A lone tyrosine supplied the only aromatic ring at this site on an XRE family transcriptional regulator from Pseudomonadota. Facing it was a helical minibinder of 76 residues. Every structure and outcome here was computed, and none was confirmed by experiment.

The target sequence: MTNFGKELRKIRLDLGITLYDMASAIGVSSAMLSSVETGKKPAPAQMVEQLASRYPQVKARYSEFASLADQTKTDVKVRLGSDQKANELAVAFARKFDELSAQDIQDLMAVFKRKP

The starting binder: MSEEEEERLYREAMRAIRAAERRPRPSPRLEKLKNRLEHELRELEQAEPDLKESLFASVEEDLEMFEAALAEEAAQ

Predicted complex (target, then binder):
Amino acid sequence: MTNFGKELRKIRLDLGITLYDMASAIGVSSAMLSSVETGKKPAPAQMVEQLASRYPQVKARYSEFASLADQTKTDVKVRLGSDQKANELAVAFARKFDELSAQDIQDLMAVFKRKP
Amino acid sequence: MSEEEEERLYREAMRAIRAAERRPRPSPRLEKLKNRLEHELRELEQAEPDLKESLFASVEEDLEMFEAALAEEAAQ
């Protein structure tokens, strides 16, 4: 189960609602919501907004749920800015992502953790 | 997911449903959860193979909620 799924399940338990109830409220099938939560399908682009419109618990933590939903996706978009070296890094990262070792990923995560 | 796992889940769900039906005054919440679970079981039974694993996970979660509600009402 993805972290997105784990957090949604906590909300359902607190509210006393079924997965079926939550899926119906946001206009998707139980199969679709379960597939997203178990990592079989990426979260649709509008899912966090739909959840936030129905559940204050999601709205209050919108940026967290948006990040968790992004973790279910097979791709992400990085907006390039005016810093040419940063743009070169973004392109190199995208091209080499599938070639990163576990150690490479750990090293990169350590760099990111130094940023507040 | 195997046919054996699906059959086991179905038996567990039906046991809980029958236990709820034997109660003389089930709460509106217990009846709602029962109806949701029954609907999901029908969806699981009729599902194409590629959807069965996802629906199985949905039924497992909602069965846990139903069993907890049943236990709470039995304790009152």

That tyrosine, target Tyr20, lay against Arg36, His39 and Glu40 of the binder's second helix. The binder's third helix covered target Leu19 and Ala31 and offered acidic side chains to target Arg9, Arg12 and Lys40.

## Mutant 1

Leu33Tyr, Arg36Gln and Glu40Asp, all in the second helix, ranked worse than the start. No reliable binding arrangement emerged. Glutamine lacked the charge that had paired Arg36 with target Asp21, though any of the changes could have been responsible.

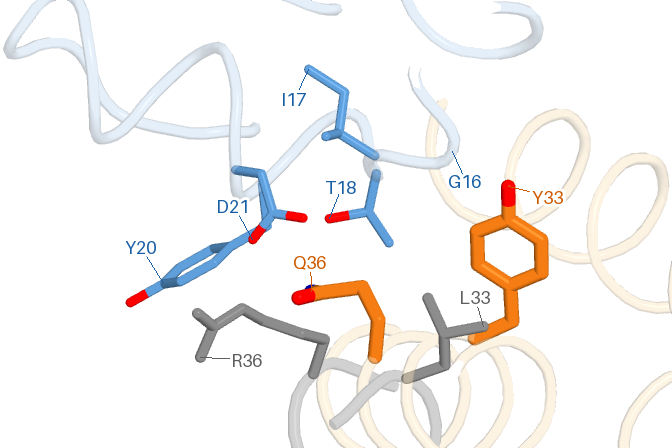
Arg36Gln and Leu33Tyr near target Thr18, Tyr20 and Asp21, with old side chains gray, new ones orange and target residues blue. Throughout, dashed lines are the polar contacts of just the one model drawn; the text counts only contacts that most of the models share.

## Mutant 2

Arg29Pro with Glu61Thr scored below the start. Its placement was uncertain, but proline could not donate Arg29's hydrogen bond to the target's Gly16 backbone, nor could threonine replace Glu61's salt bridge to target Arg12.

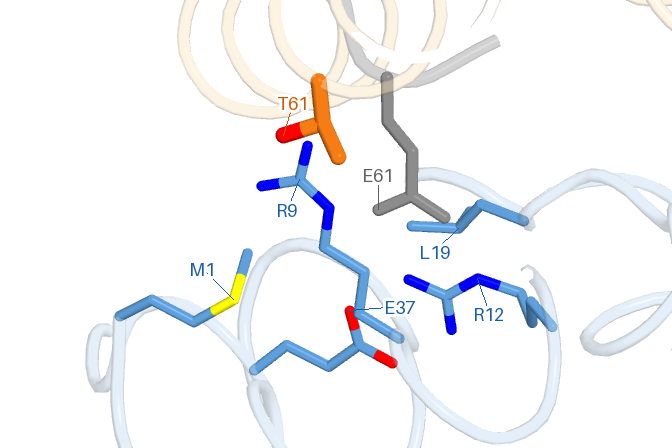
Glu61Thr beside target Arg9, Arg12, Leu19 and Glu37.

## Mutant 3

Glu53Asp and Leu55Tyr, in the third helix, came out far ahead in the prediction and became the running best. The shorter Asp53 kept the salt bridge to target Lys40, and Tyr55 rested on target Ala31 as leucine had. Such similar contacts did not explain so large a gain.

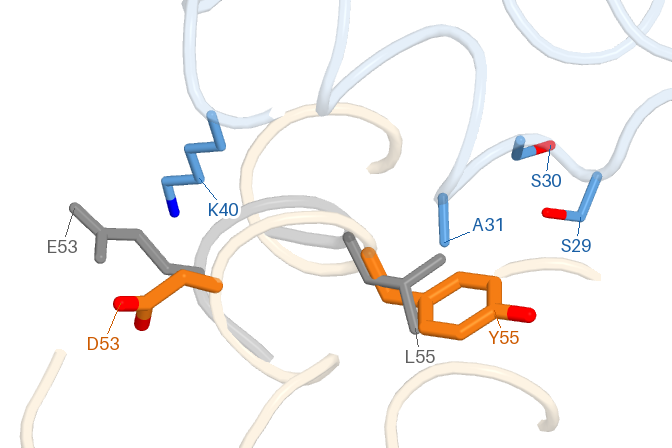
Leu55Tyr and Glu53Asp with target Ala31 and Lys40.

## Mutant 4

Arg29Phe, His39Tyr and Asp53Arg ranked far worse than the running best. The binder found no dependable position. Arginine at 53 may have repelled target Lys40, while the other changes put hydrogen bonds to target Gly16 and Tyr20 at risk.

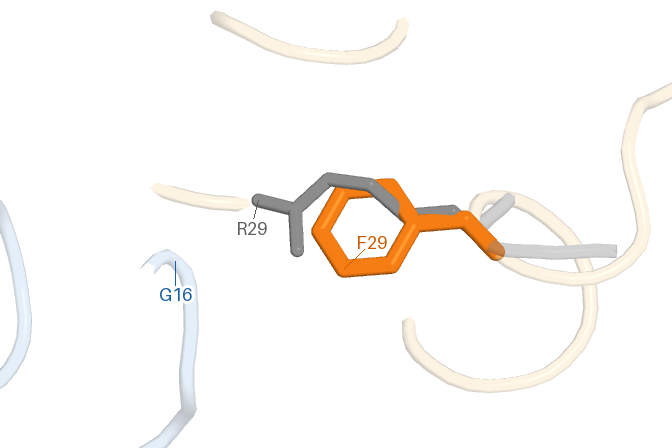
Arg29Phe next to target Gly16.

## Mutant 5

Ser58Ala with Met65Arg was computed to be strongly unfavorable. Ser58 had touched target Leu19, and Met65 had lain along the target's Gly16 to Thr18 loop. A charge may have fitted poorly there, but the new complex was too uncertain to tell.

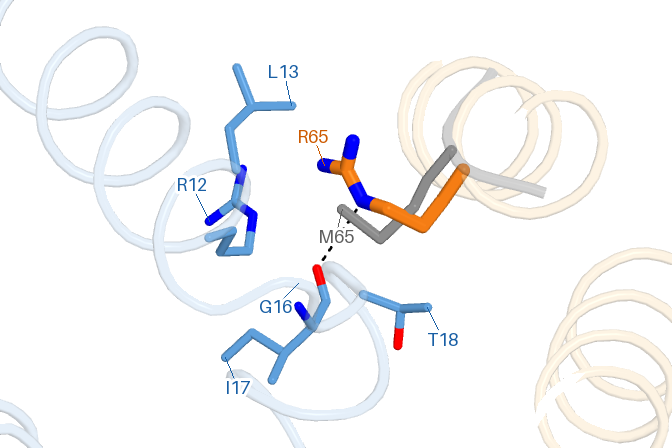
Met65Arg by target Gly16, Ile17 and Thr18.

## Mutant 6

With Arg29Leu, Ser54Pro and Met65Arg, predicted affinity decreased sharply. No trustworthy structure resulted. Besides replacing the methionine on the loop, the mutant removed side chains that had hydrogen-bonded to target Gly16 and Ser35.

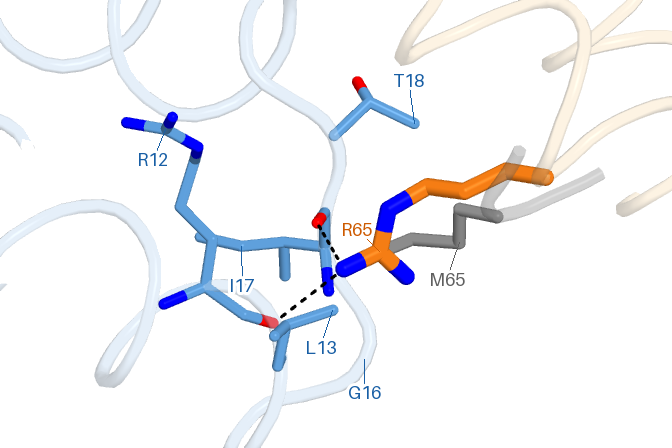
Met65Arg with target Arg12, Leu13 and Gly16.

## Mutant 7

Arg29Lys, Arg36Ala and Glu40Asp scored far below the running best. The docking was unresolved. Shortening residues 36 and 40 plausibly uncovered target Tyr20, and alanine could not pair with target Asp21.

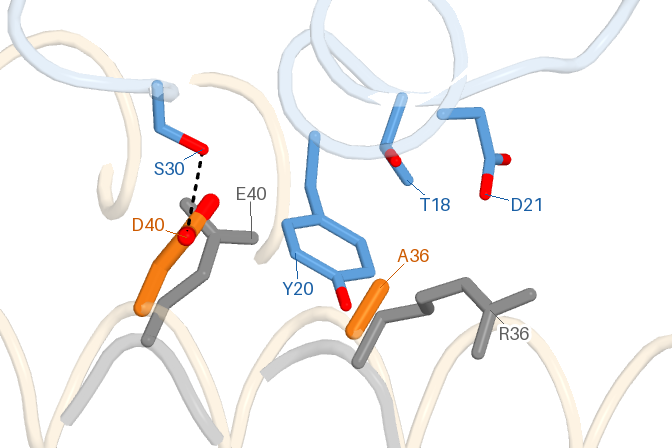
Arg36Ala and Glu40Asp around target Tyr20 and Asp21.

## Mutant 8

Tyr55Phe, Glu61Ile and Asp62Asn came out far behind in the prediction, with no clear binding mode. Glu61 had paired with target Arg12, and Asp62 had hydrogen-bonded to the backbone of target Leu19 and Tyr20. Carboxylates suit both jobs, so their loss was a plausible cause.

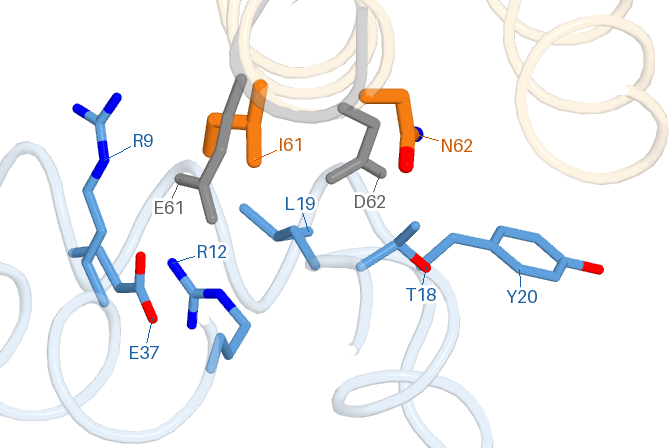
Glu61Ile and Asp62Asn, laid onto the earlier pose, near target Arg12, Leu19 and Tyr20.

## Mutant 9

Arg29Glu, Ala57Lys and Ser58His ranked far worse. The binder could not be placed with confidence. Histidine may have crowded target Leu19, lysine added bulk where Ala57 had grazed target Ser34, and glutamate could not donate a hydrogen bond to target Gly16.

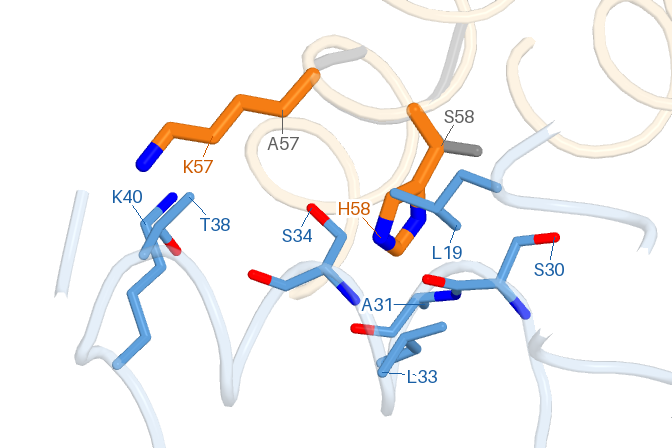
Ser58His and Ala57Lys, overlaid on the earlier pose, near target Leu19 and Ser34.

## Mutant 10

Ser54Pro and Tyr55Leu lowered predicted affinity. Pro54 kept the backbone hydrogen bond to target Ser34 but traded serine's hydrogen bond with target Ser35 for packing. Leu55 still met target Ala31, and the contacts did not reveal which change cost more.

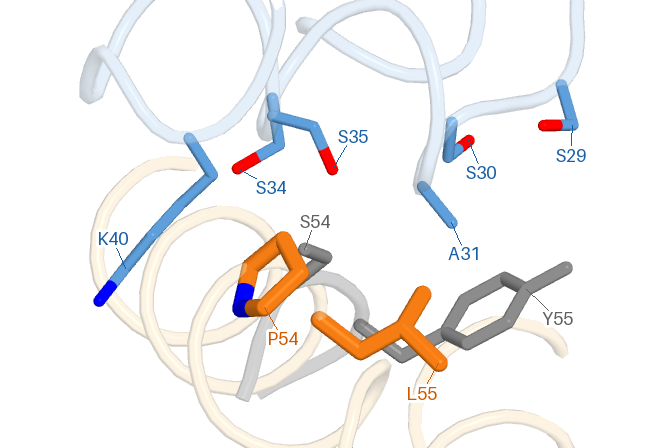
Ser54Pro and Tyr55Leu against target Ala31, Ser34 and Ser35.

## Mutant 11

Glu12Arg, Arg36Gly and Tyr55Leu scored above the running best, and all were carried forward. Binder position 12, in the first helix, made no lasting target contact before or after. Gly36 gave up the salt bridge to target Asp21, and Leu55 reached target Ser30 as well as Ala31.

The binder also shifted. Glu40 now hydrogen-bonded to the backbone of target Leu19 and Tyr20, and Glu43 to that of target Ser30, while Arg29 left target Gly16 and Asp53 lost its bridge to target Lys40. Removing the long Arg36 may have allowed this new fit, although that change was never tested alone.

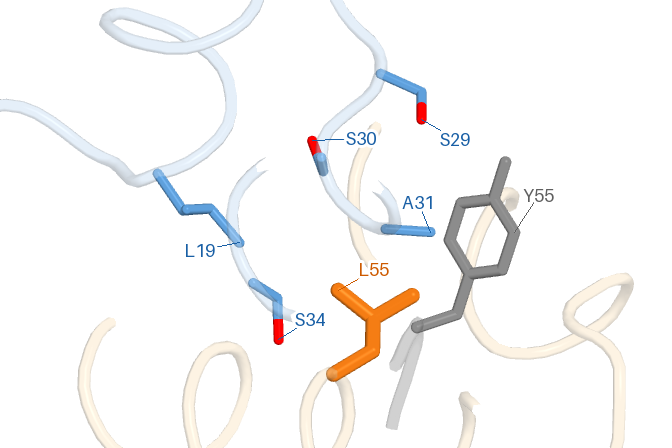
Tyr55Leu beside target Ser30 and Ala31.

## Mutant 12

Arg22Ala, Leu51Met and Met65Arg left predicted affinity about unchanged and were not kept. Position 22 stayed out of the interface. Met51 settled against target Ala31 and Lys41, while Arg65 exchanged target Gly16 and Thr18 for Leu13. Arginine at 65 was thus tolerable in this setting, perhaps because gains offset losses.

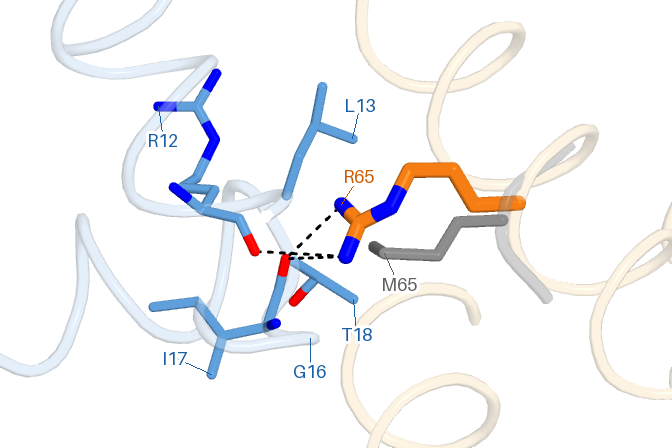
Met65Arg near target Leu13, Gly16 and Thr18.

## Mutant 13

Leu51Met, Ser54Pro and Ser58Ala were computed to be favorable and gave the new running best. Where Leu51 had only brushed the target, Met51 lay on its Ala31. Pro54 nestled against target Ser34 and Ser35, with a backbone hydrogen bond to the former. Ala58 swapped serine's hydrogen bond to target Arg9 for nonpolar contact with target Leu19.

Elsewhere, Glu61 regained its bridge to target Arg12, and Lys32 and Leu33 met target Ile17, though Glu43 lost its bonds to the target backbone. Each change had appeared in a discarded mutant, so their value apparently depended on context.

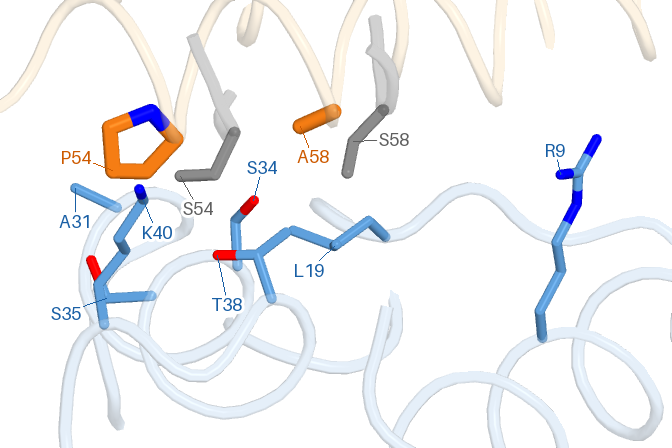
Ser54Pro and Ser58Ala with target Arg9, Leu19, Ser34 and Ser35.

## Mutant 14

Glu43Asn with Glu61Lys fell far behind in the prediction. Asn43 lost the hydrogen bond to target Ser30. Lys61 still touched target Arg9 but forfeited the salt bridge to target Arg12. A positive charge beside these arginines probably hurt, despite the target's nearby Glu37.

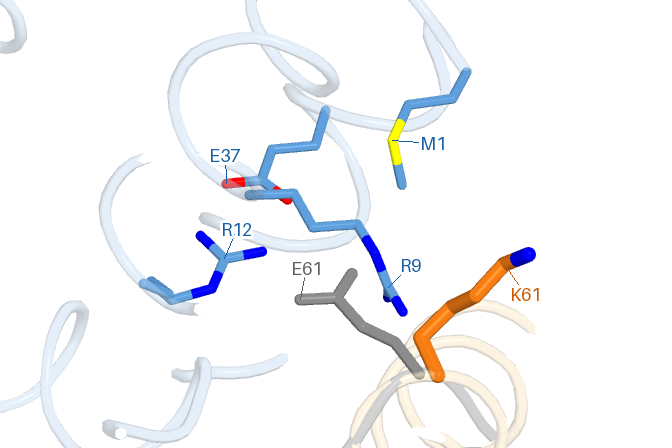
Glu61Lys among target Arg9, Arg12 and Glu37.

## Mutant 15

Leu33Val and Glu64Ser ranked about level with the running best, which stayed. Residue 33 moved from target Ile17 to Thr18, and Ser64 lost the salt bridge to target Arg9. Either that bridge mattered little or new contacts, including Arg29's with target Gly16, compensated.

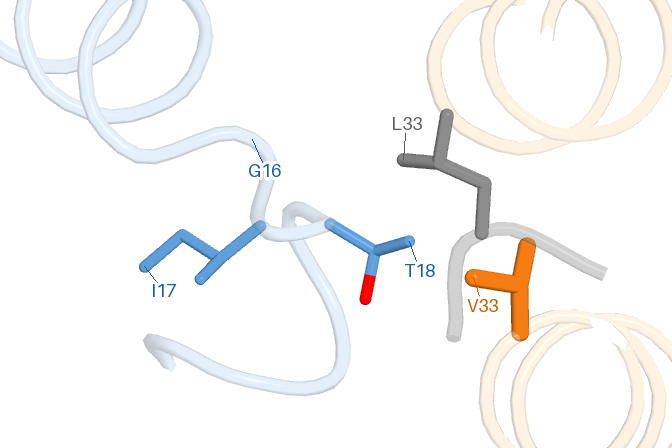
Leu33Val along target Gly16, Ile17 and Thr18.

## Mutant 16

Predicted affinity decreased with Pro54Ala and Ala57Arg. Ala54 touched target Ser34, Thr38 and Lys40 but lacked the backbone hydrogen bond, and Arg57 found no stable partner. Ala58 left target Leu19 and Glu61 lost its bridge to target Arg12, suggesting a less snugly seated third helix.

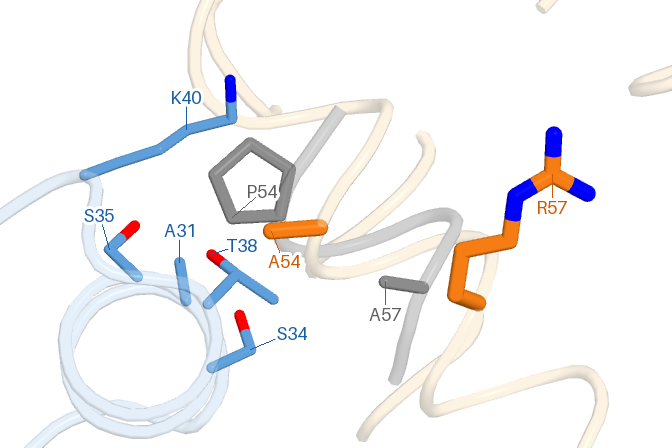
Pro54Ala and Ala57Arg near target Ser34, Thr38 and Lys40.

## Mutant 17

Asn35Asp, Leu37Ile and Ala58Ser scored below the running best. Positions 35 and 37 remained at the fringe of the interface. Ser58 bonded to target Arg9 instead of covering target Leu19, and the binder lost its packing against target Ile17 and Pro54's bond to target Ser34. This hinted that alanine suited this arrangement better, without isolating its effect.

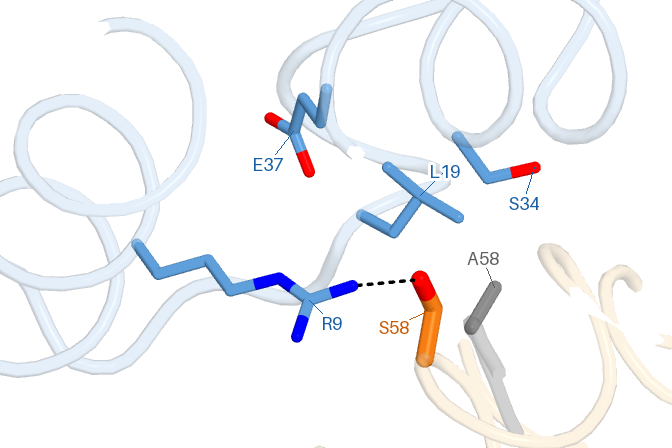
Ala58Ser with target Arg9 and Leu19.

## What the target wanted

Mutant 13 was the best overall and ranked far better than the start, with a confidently predicted interface. It carried Glu12Arg, Arg36Gly, Leu51Met, Glu53Asp, Ser54Pro and Ser58Ala, with position 55 back to leucine.

The final binder: MSEEEEERLYRRAMRAIRAAERRPRPSPRLEKLKNGLEHELRELEQAEPDMKDPLFAAVEEDLEMFEAALAEEAAQ

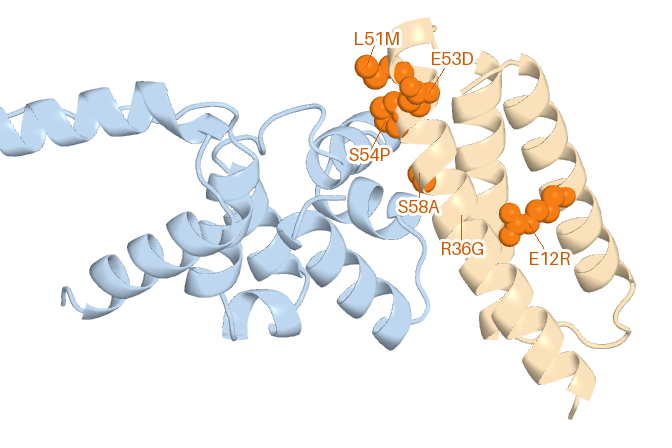
The final complex, with the target pale blue, the binder pale orange and side chains that differ from the start as orange spheres.

The predictions favored acidic binder side chains in specific places: Glu61 against target Arg12, Glu40 and Asp62 on the backbone around target Leu19, and Glu43 at target Ser30. His39 and Glu40 flanked target Tyr20, while the salt bridges from positions 36, 53 and 64 appeared dispensable.

Along the third helix, they favored nonpolar packing: Met51 and Leu55 over target Ala31, Pro54 at target Ser34 and Ser35, and a small Ala58 on target Leu19. Because changes always came in groups, these preferences remained inferences. On that evidence, the things to avoid were a neutral or positive residue at 61, loss of the acid at 62, a shorter side chain at 40 and bulk at 58.